The antibody Fv studied here covers a mostly helical, arginine-rich surface of a Mor transcription activator domain-containing protein from Candidatus Jettenia, along with neighbouring loops. All structures and effects described are computed at a predicted interface, not measured.

Target sequence: MPKPMSYDALDQLYQRFCADFGPDVAEKVFKVFVQELSGCRISIPKASYFIREARNKRIKMLFHGGNYEELALRFGITTRLVRRIVHGD

Starting antibody: VH: EVKLEESGGGLVQPGGSMKLSCATSGFTLSKYEMDWVRQSPEKGLEWVAEIENDGPDPATYYAESVKGRFTISRDDSKRRVYLQMNTLRAEDTGIYYCTGTGMKMSDGEYWGQGTLVTVSA VL: DVVMTQTPLSLPVSLGNQASISCRSSQSLLLSDGYTYLHWYLQKPGQSPKLLIYKVSNRFSGVPDRFSGSGSGTDFTLKISRVEAEDLGVYFCSQDRDDTITFGSGTKLEIK

In silico complex, binder last:
Amino acid sequence: MPKPMSYDALDQLYQRFCADFGPDVAEKVFKVFVQELSGCRISIPKASYFIREARNKRIKMLFHGGNYEELALRFGITTRLVRRIVHGD
Amino acid sequence: EVKLEESGGGLVQPGGSMKLSCATSGFTLSKYEMDWVRQSPEKGLEWVAEIENDGPDPATYYAESVKGRFTISRDDSKRRVYLQMNTLRAEDTGIYYCTGTGMKMSDGEYWGQGTLVTVSA
Amino acid sequence: DVVMTQTPLSLPVSLGNQASISCRSSQSLLLSDGYTYLHWYLQKPGQSPKLLIYKVSNRFSGVPDRFSGSGSGTDFTLKISRVEAEDLGVYFCSQDRDDTITFGSGTKLEIK
């Protein structure tokens, strides 16, 4: 499906918030959204990006200087990737 | 029996493109991080690219000499890893190995036999 | 990038004698986790490289105990206590301490 114009996409998001959370919550969320982002151009990453960033934060929190294997097994990745995560940016 | 079999190499002119394929069997590819390493008489062994095993949009890393020109990808359902090489240069000539590393280095590394890429006018 | 320098480039040795191969890195391979990320590979004639030793001194499974690794920081040594005919090939050191992987230029072990 081709992407709608930016107004169409924002309106669809607003209506979804109204449907899921009610108009009072949706209005509050969108006031903050406009207040913080008005006039900005932003790019929304794929969902996999957010999942990976959340995983990486959790790995960094659970790391304690030697538990590469534990974390690798727990998160289904390699010890080298764990090392990249905890010692990189 | 573990097998990694590279294919797709050959002769190509500078500025050309080529896609290498690595067929894997005998291990669960989705549990392995995969790399391409090339070997030439002039430069010896040279790491090229790495793709992680961390989901449907896995992280990738590249040697500086190939950034922007090469793209590593994987298709775990087909048990294949790929290297798309664009804007090829003479210095890209070499034998390209597909390699795989399991959860930890002590579990071992698998290496294919390599496919020859020759970039020549 | 971390430059890995091997000496000698060629090492002729008689069967049964000891061989010693040096690898020097341009930066320390010790990471803040206390581990040193220096590895050794053997590429036998007509074959792809195979892991021998990882993290300085750990022999990979199936590697005979006549192979030993040592060193720290930037200076590393691979020793073969009694060279056998199947030890022929090119030995490479490598590092993966950082996000990049680099290899030494190789040491060709030749039987006299």

Heavy-chain residues carry the prefix H:, light-chain residues L:, and target residues none. Numbering is sequential along each chain. The starting design is the first lead.

## Variant 1: CDR-H2 and CDR-L1

The variant with H:Asp57→Ser and L:Leu31→Ala is predicted to be affinity-lowering. In the lead, H:Asp57 hydrogen-bonds to Ser48 and, through its backbone, to Arg52, while L:Leu31 rests against Arg83 and His87. Shorter side chains may fall short of these partners, but the variant has no reliable pose to confirm this.

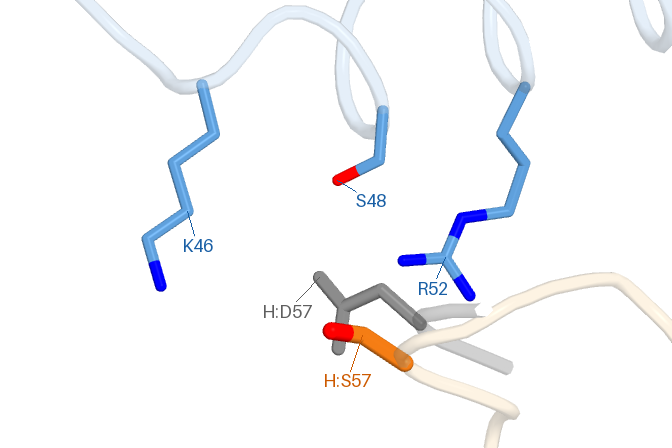
H:Asp57→Ser near Lys46, Ser48 and Arg52, with the old side chain gray, the new one orange and target residues blue. Only one of the repeated predictions is pictured each time, with dashes for its possible hydrogen bonds; some don't hold up in repeat predictions, and the text doesn't count them.

## Variant 2: CDR-H2 and CDR-L3

Applied to the current lead, H:Pro58→Leu with L:Asp96→Asn is expected to disfavor binding. H:Pro58 only grazes Arg52, whereas L:Asp96 forms salt bridges with Arg80 and Arg83. Asparagine has a similar shape but no charge, a plausible cause of the loss. The new pose is uncertain, however, and replacing proline could also alter its loop.

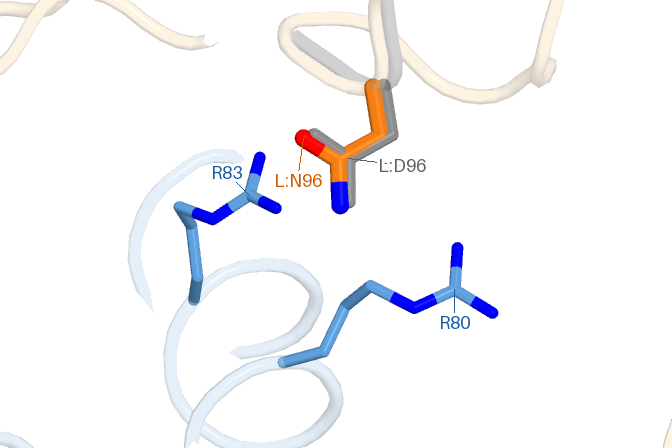
L:Asp96→Asn beside Arg80 and Arg83, with the variant overlaid on the lead's pose.

## Variant 3: CDR-L1 and CDR-L3

Predicted affinity falls after L:Leu31→Tyr and L:Asp96→Thr. Threonine cannot supply aspartate's salt bridges, and tyrosine puts a larger ring where leucine meets Arg83 and His87. With no dependable placement for the variant, either could be responsible.

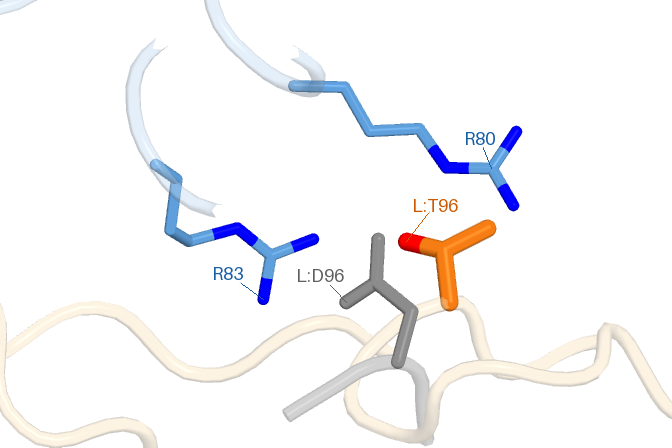
L:Asp96→Thr with Arg80 and Arg83.

## Variant 4: CDR-L1 and CDR-L3

Modelling says L:Asp33→Ser with L:Ile101→Glu leaves the interface about as strong as before. Serine keeps aspartate's hydrogen bond and packing with Tyr68, suggesting that this contact needs no charge. Glutamate, like isoleucine, only skims Arg80. Nearby, L:Tyr35 gains contact with Gly66 and L:Leu31 loses Arg83. The lead stays unchanged.

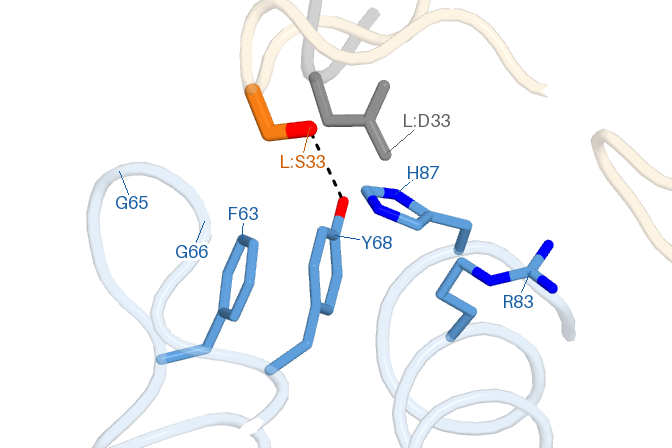
L:Asp33→Ser among Gly65, Gly66 and Tyr68.

## Variant 5: CDR-L1 and CDR-L3

The mutant carrying L:Asp33→Met and L:Asp96→Met is classed as affinity-reducing in the prediction. Methionine is a poor substitute for a hydrogen-bonding partner of Tyr68 and offers no charge to Arg80 or Arg83. This reading rests on chemistry, since the variant's position on the target is unresolved.

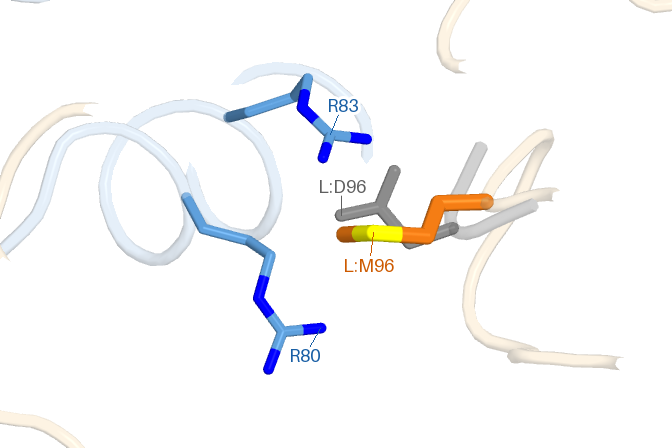
L:Asp96→Met near Arg80 and Arg83, superimposed on the lead's pose.

## Variant 6: CDR-H1 and CDR-L3

The pair H:Glu33→Arg and L:Arg97→Met is predicted to be roughly affinity-preserving. H:Glu33 hydrogen-bonds to Thr78 and pairs with Arg80; arginine loses these bonds and sets a like charge against Arg80. L:Met97 gives up a backbone hydrogen bond to Arg83, while L:Asp98 gains one to Arg80.

The contacts do not fully explain this tolerance, though the binder's net charge becomes only modestly more positive because one arginine replaces another elsewhere. Neither substitution is kept.

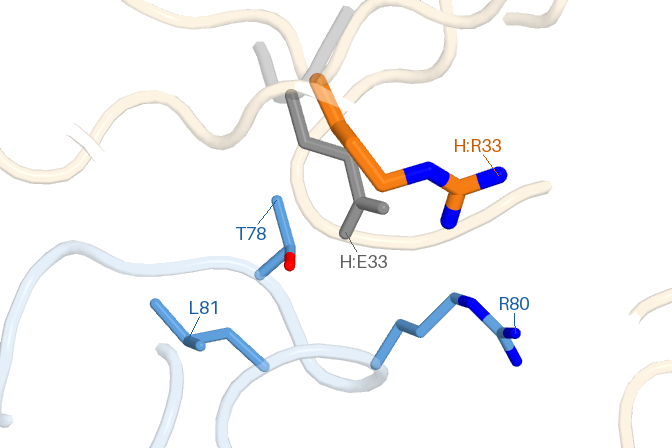
H:Glu33→Arg beside Thr78, Arg80 and Leu81.

## Variant 7: CDR-H1 and CDR-L3

In the current lead, H:Asp35→His with L:Asp99→Gly is computed to favor binding. Histidine gives up a salt bridge with Arg80 and hardly reaches it. The backbone hydrogen bond from L:99 moves from Arg84 to Arg80. Elsewhere, L:Asp33 bonds backbone to backbone with Gly65, L:Asp98 meets His87, and H:Asp54 leaves Leu81.

Glycine's flexibility may let the light chain settle more closely, although the two effects cannot be separated. This variant becomes the current lead.

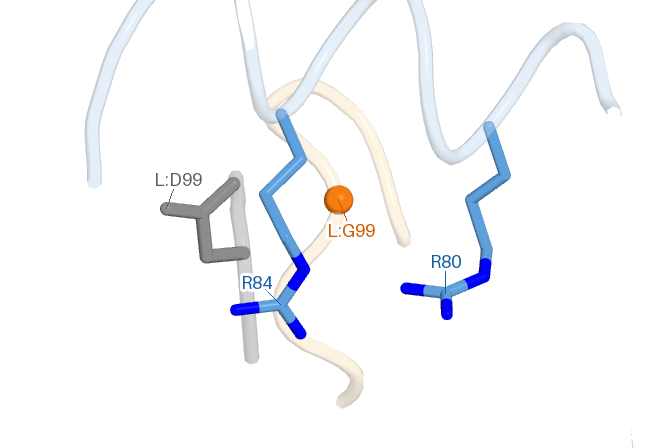
L:Asp99→Gly with Arg80 and Arg84, the previous binder overlaid on the new pose.

## Variant 8: CDR-L1 and CDR-L3

Expected affinity drops sharply after L:Tyr37→His and L:Gly99→Asp, and no trustworthy pose emerges. In the lead, L:Tyr37 lies against Arg83 and the L:Gly99 backbone bonds to Arg80. A smaller ring may support Arg83 less well, and restoring aspartate may undo the loop's new fit.

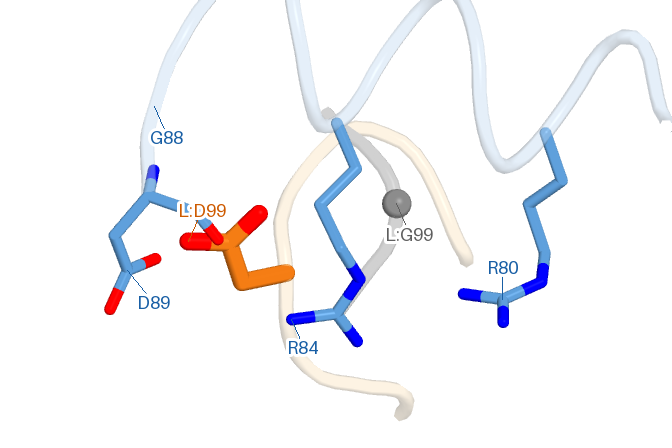
L:Gly99→Asp near Arg80, Arg84 and Asp89, shown on the lead's pose.

## Variant 9: CDR-L3

According to the model, L:Asp96→Thr with L:Arg97→Tyr greatly weakens the interface. In the lead, both residues hydrogen-bond to Arg83 through the backbone, and L:Asp96 adds a salt bridge to it and packs against Arg80. The variant cannot be placed with confidence, but the missing negative charge is again a reasonable suspect.

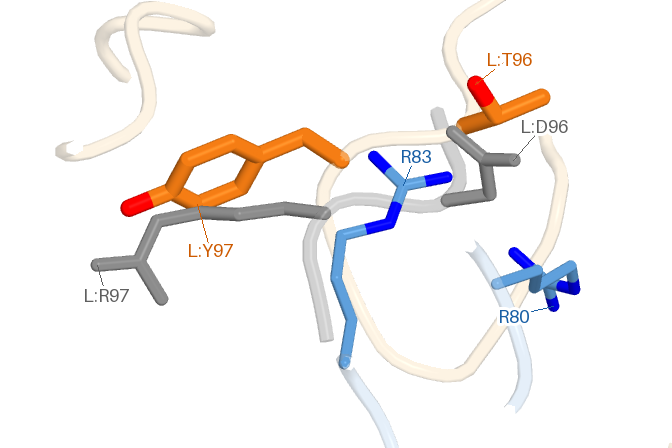
L:Asp96→Thr and L:Arg97→Tyr with Arg80 and Arg83.

## Variant 10: CDR-L1

For L:Leu31→Val with L:Ser32→Ile, the predicted classification is affinity-reducing. Valine keeps Tyr68 but no longer reaches Arg83 or His87. Isoleucine trades serine's hydrogen bonds to Tyr68 and the Gly65 backbone for packing against Phe63 and Gly66, and L:Asp33 loses its bond to Gly65. The new nonpolar contacts apparently do not repay these losses.

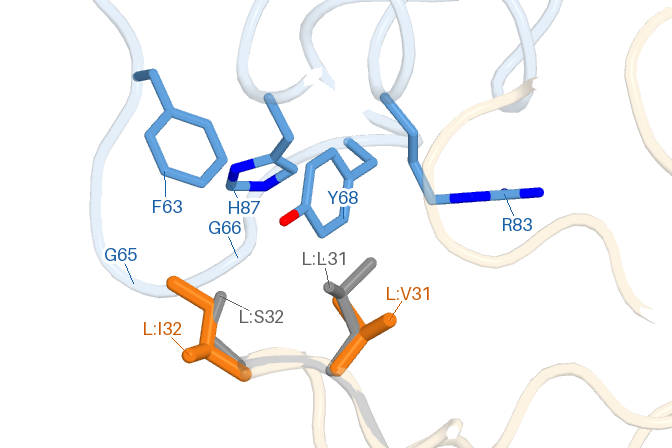
L:Ser32→Ile and L:Leu31→Val among Phe63, Gly65, Gly66, Tyr68, Arg83 and His87.

## Variant 11: CDR-L1 and CDR-L3

The combination of L:Ser32→Ala and L:Gly99→Leu is predicted to be affinity-lowering. Without the hydroxyl that bonds to Gly65 and Tyr68, L:Ala32 makes no lasting contact. L:Leu99 keeps the backbone bond to Arg80 and adds packing against Arg80, Arg83 and Arg84.

The heavy chain's contacts also shift, with gains at Leu81 and Arg84 and lost packing at Ser48, Arg52 and Thr78. Either the missing hydroxyl or leucine's bulk could account for the decline.

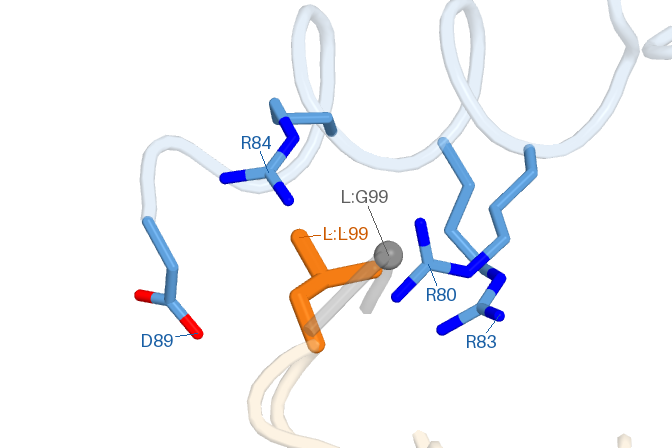
L:Gly99→Leu beside Arg80, Arg83 and Arg84.

## Variant 12: CDR-L1 and CDR-L3

Added to the current lead, L:Leu31→Asp with L:Arg97→Tyr is expected to favor binding. Leucine only packs against Tyr68, Arg83 and His87; aspartate lets go of Arg83 but hydrogen-bonds to Tyr68 and His87. L:Tyr97 preserves the backbone bond to Arg83 and lays its side chain against His87.

Both substitutions also make the binder more negative, which plausibly suits this basic surface. They are carried forward together. Tyrosine's acceptance here points toward L:Thr96 as the problem in variant 9.

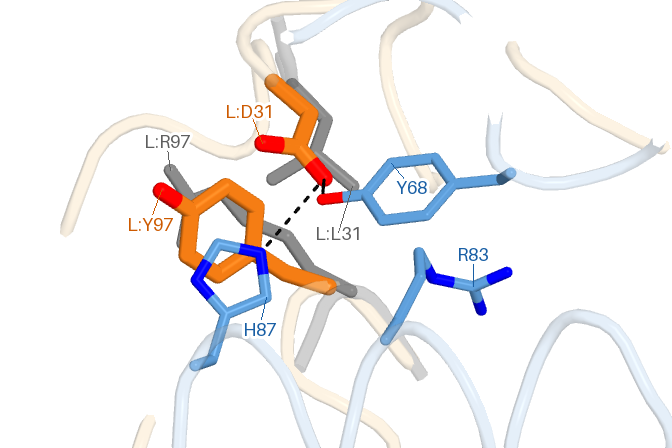
L:Leu31→Asp and L:Arg97→Tyr with Tyr68, Arg83 and His87.

## Variant 13: CDR-L3

Computed affinity is much reduced after L:Asp96→Thr and L:Asp98→Asn. Threonine still hydrogen-bonds to Arg83, but the salt bridges with Arg80 and Arg83 disappear. L:Asn98 touches His87 as aspartate does, and L:Asp33 gains contact with Gly66. Hydrogen bonding seems unable to replace the charge at L:96, though neutralizing L:98 may contribute.

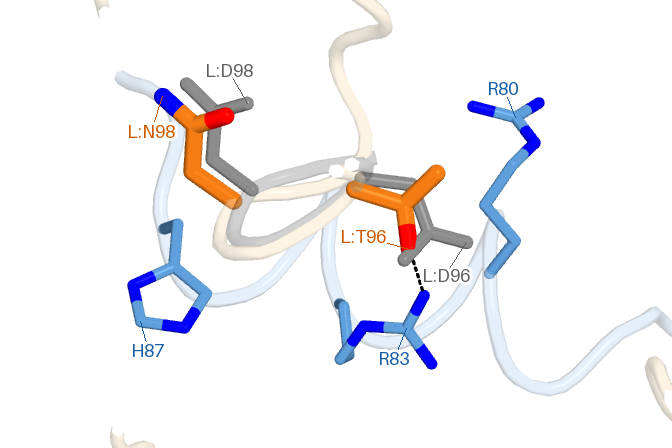
L:Asp96→Thr and L:Asp98→Asn near Arg80, Arg83 and His87.

## Variant 14: CDR-H1

Modelling indicates that H:Glu33→Asp with H:His35→Tyr weakens the interface. Aspartate, one carbon shorter, keeps its hold on Thr78 but loses the Arg80 salt bridge. Tyrosine, like histidine, only brushes Arg80. Lost reach is a possible explanation, but variant 6 tolerates losing the same bridge, so tyrosine's bulk may matter too.

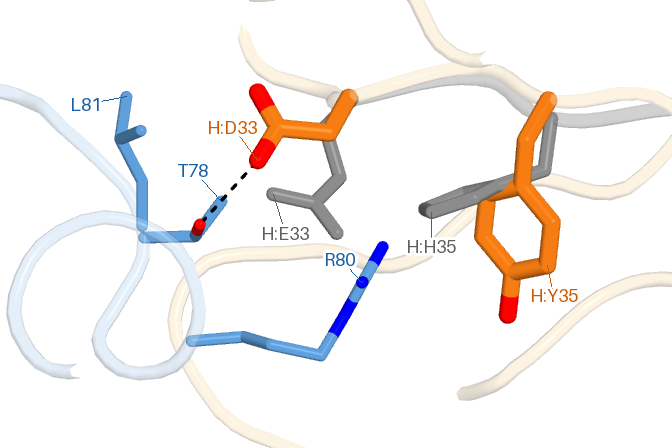
H:Glu33→Asp and H:His35→Tyr beside Thr78, Arg80 and Leu81.

## Variant 15: CDR-H2

The mutant with H:Asn53→Val and H:Ala59→Gly is classed as affinity-enhancing by the prediction. H:Asn53 by now only grazes Gly76 and Ile77, and valine only Gly76. Glycine gives up most of alanine's contact with Arg52. Meanwhile, the salt bridge to Arg55 passes from H:Asp54 to H:Glu52. Direct contacts do not explain the gain, which may reflect a resettled loop. Both substitutions are kept.

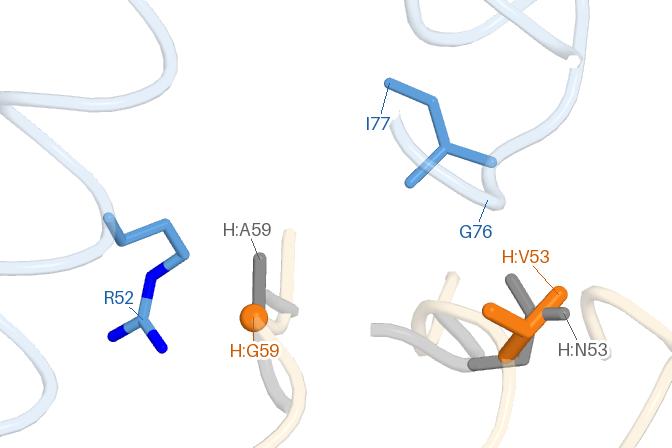
H:Asn53→Val and H:Ala59→Gly with Arg52, Gly76 and Ile77.

## The resulting design

Variant 15 is the best design overall, predicted to bind far better than the start, with moderate confidence in its interface. It carries H:Asp35→His, H:Asn53→Val, H:Ala59→Gly, L:Leu31→Asp, L:Arg97→Tyr and L:Asp99→Gly.

Final antibody: VH: EVKLEESGGGLVQPGGSMKLSCATSGFTLSKYEMHWVRQSPEKGLEWVAEIEVDGPDPGTYYAESVKGRFTISRDDSKRRVYLQMNTLRAEDTGIYYCTGTGMKMSDGEYWGQGTLVTVSA VL: DVVMTQTPLSLPVSLGNQASISCRSSQSLLDSDGYTYLHWYLQKPGQSPKLLIYKVSNRFSGVPDRFSGSGSGTDFTLKISRVEAEDLGVYFCSQDYDGTITFGSGTKLEIK

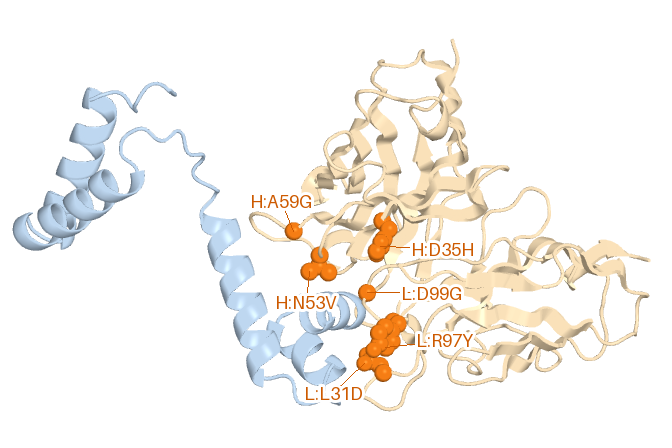
The final complex, with the target pale blue, the binder pale orange and side chains that differ from the start as orange spheres.

## What the target wants

The predictions favor well-placed acids facing the target's arginines. The strongest case is L:Asp96, beside Arg80 and Arg83, since every variant replacing it fares worse. H:Glu33 pairs with Arg80, H:Glu50 with Arg80 and Arg84, and H:Glu52 with Arg55. More acid is not always better, as the design improves when H:Asp35 and L:Asp99 give way together to histidine and glycine.

Around Gly65, Tyr68 and His87, the predictions favor small hydrogen-bonding side chains at L:31 to L:33, supported by L:Tyr37 against Arg83 and L:Tyr97 against His87. H:Met103 packs against Ala72 and Leu73, and H:Lys104 pairs with Glu69, though neither is varied here.

The changes to avoid are neutralizing L:96, making L:32 nonpolar and enlarging L:Gly99. Because every variant pairs two substitutions, each of these single-position preferences remains an inference.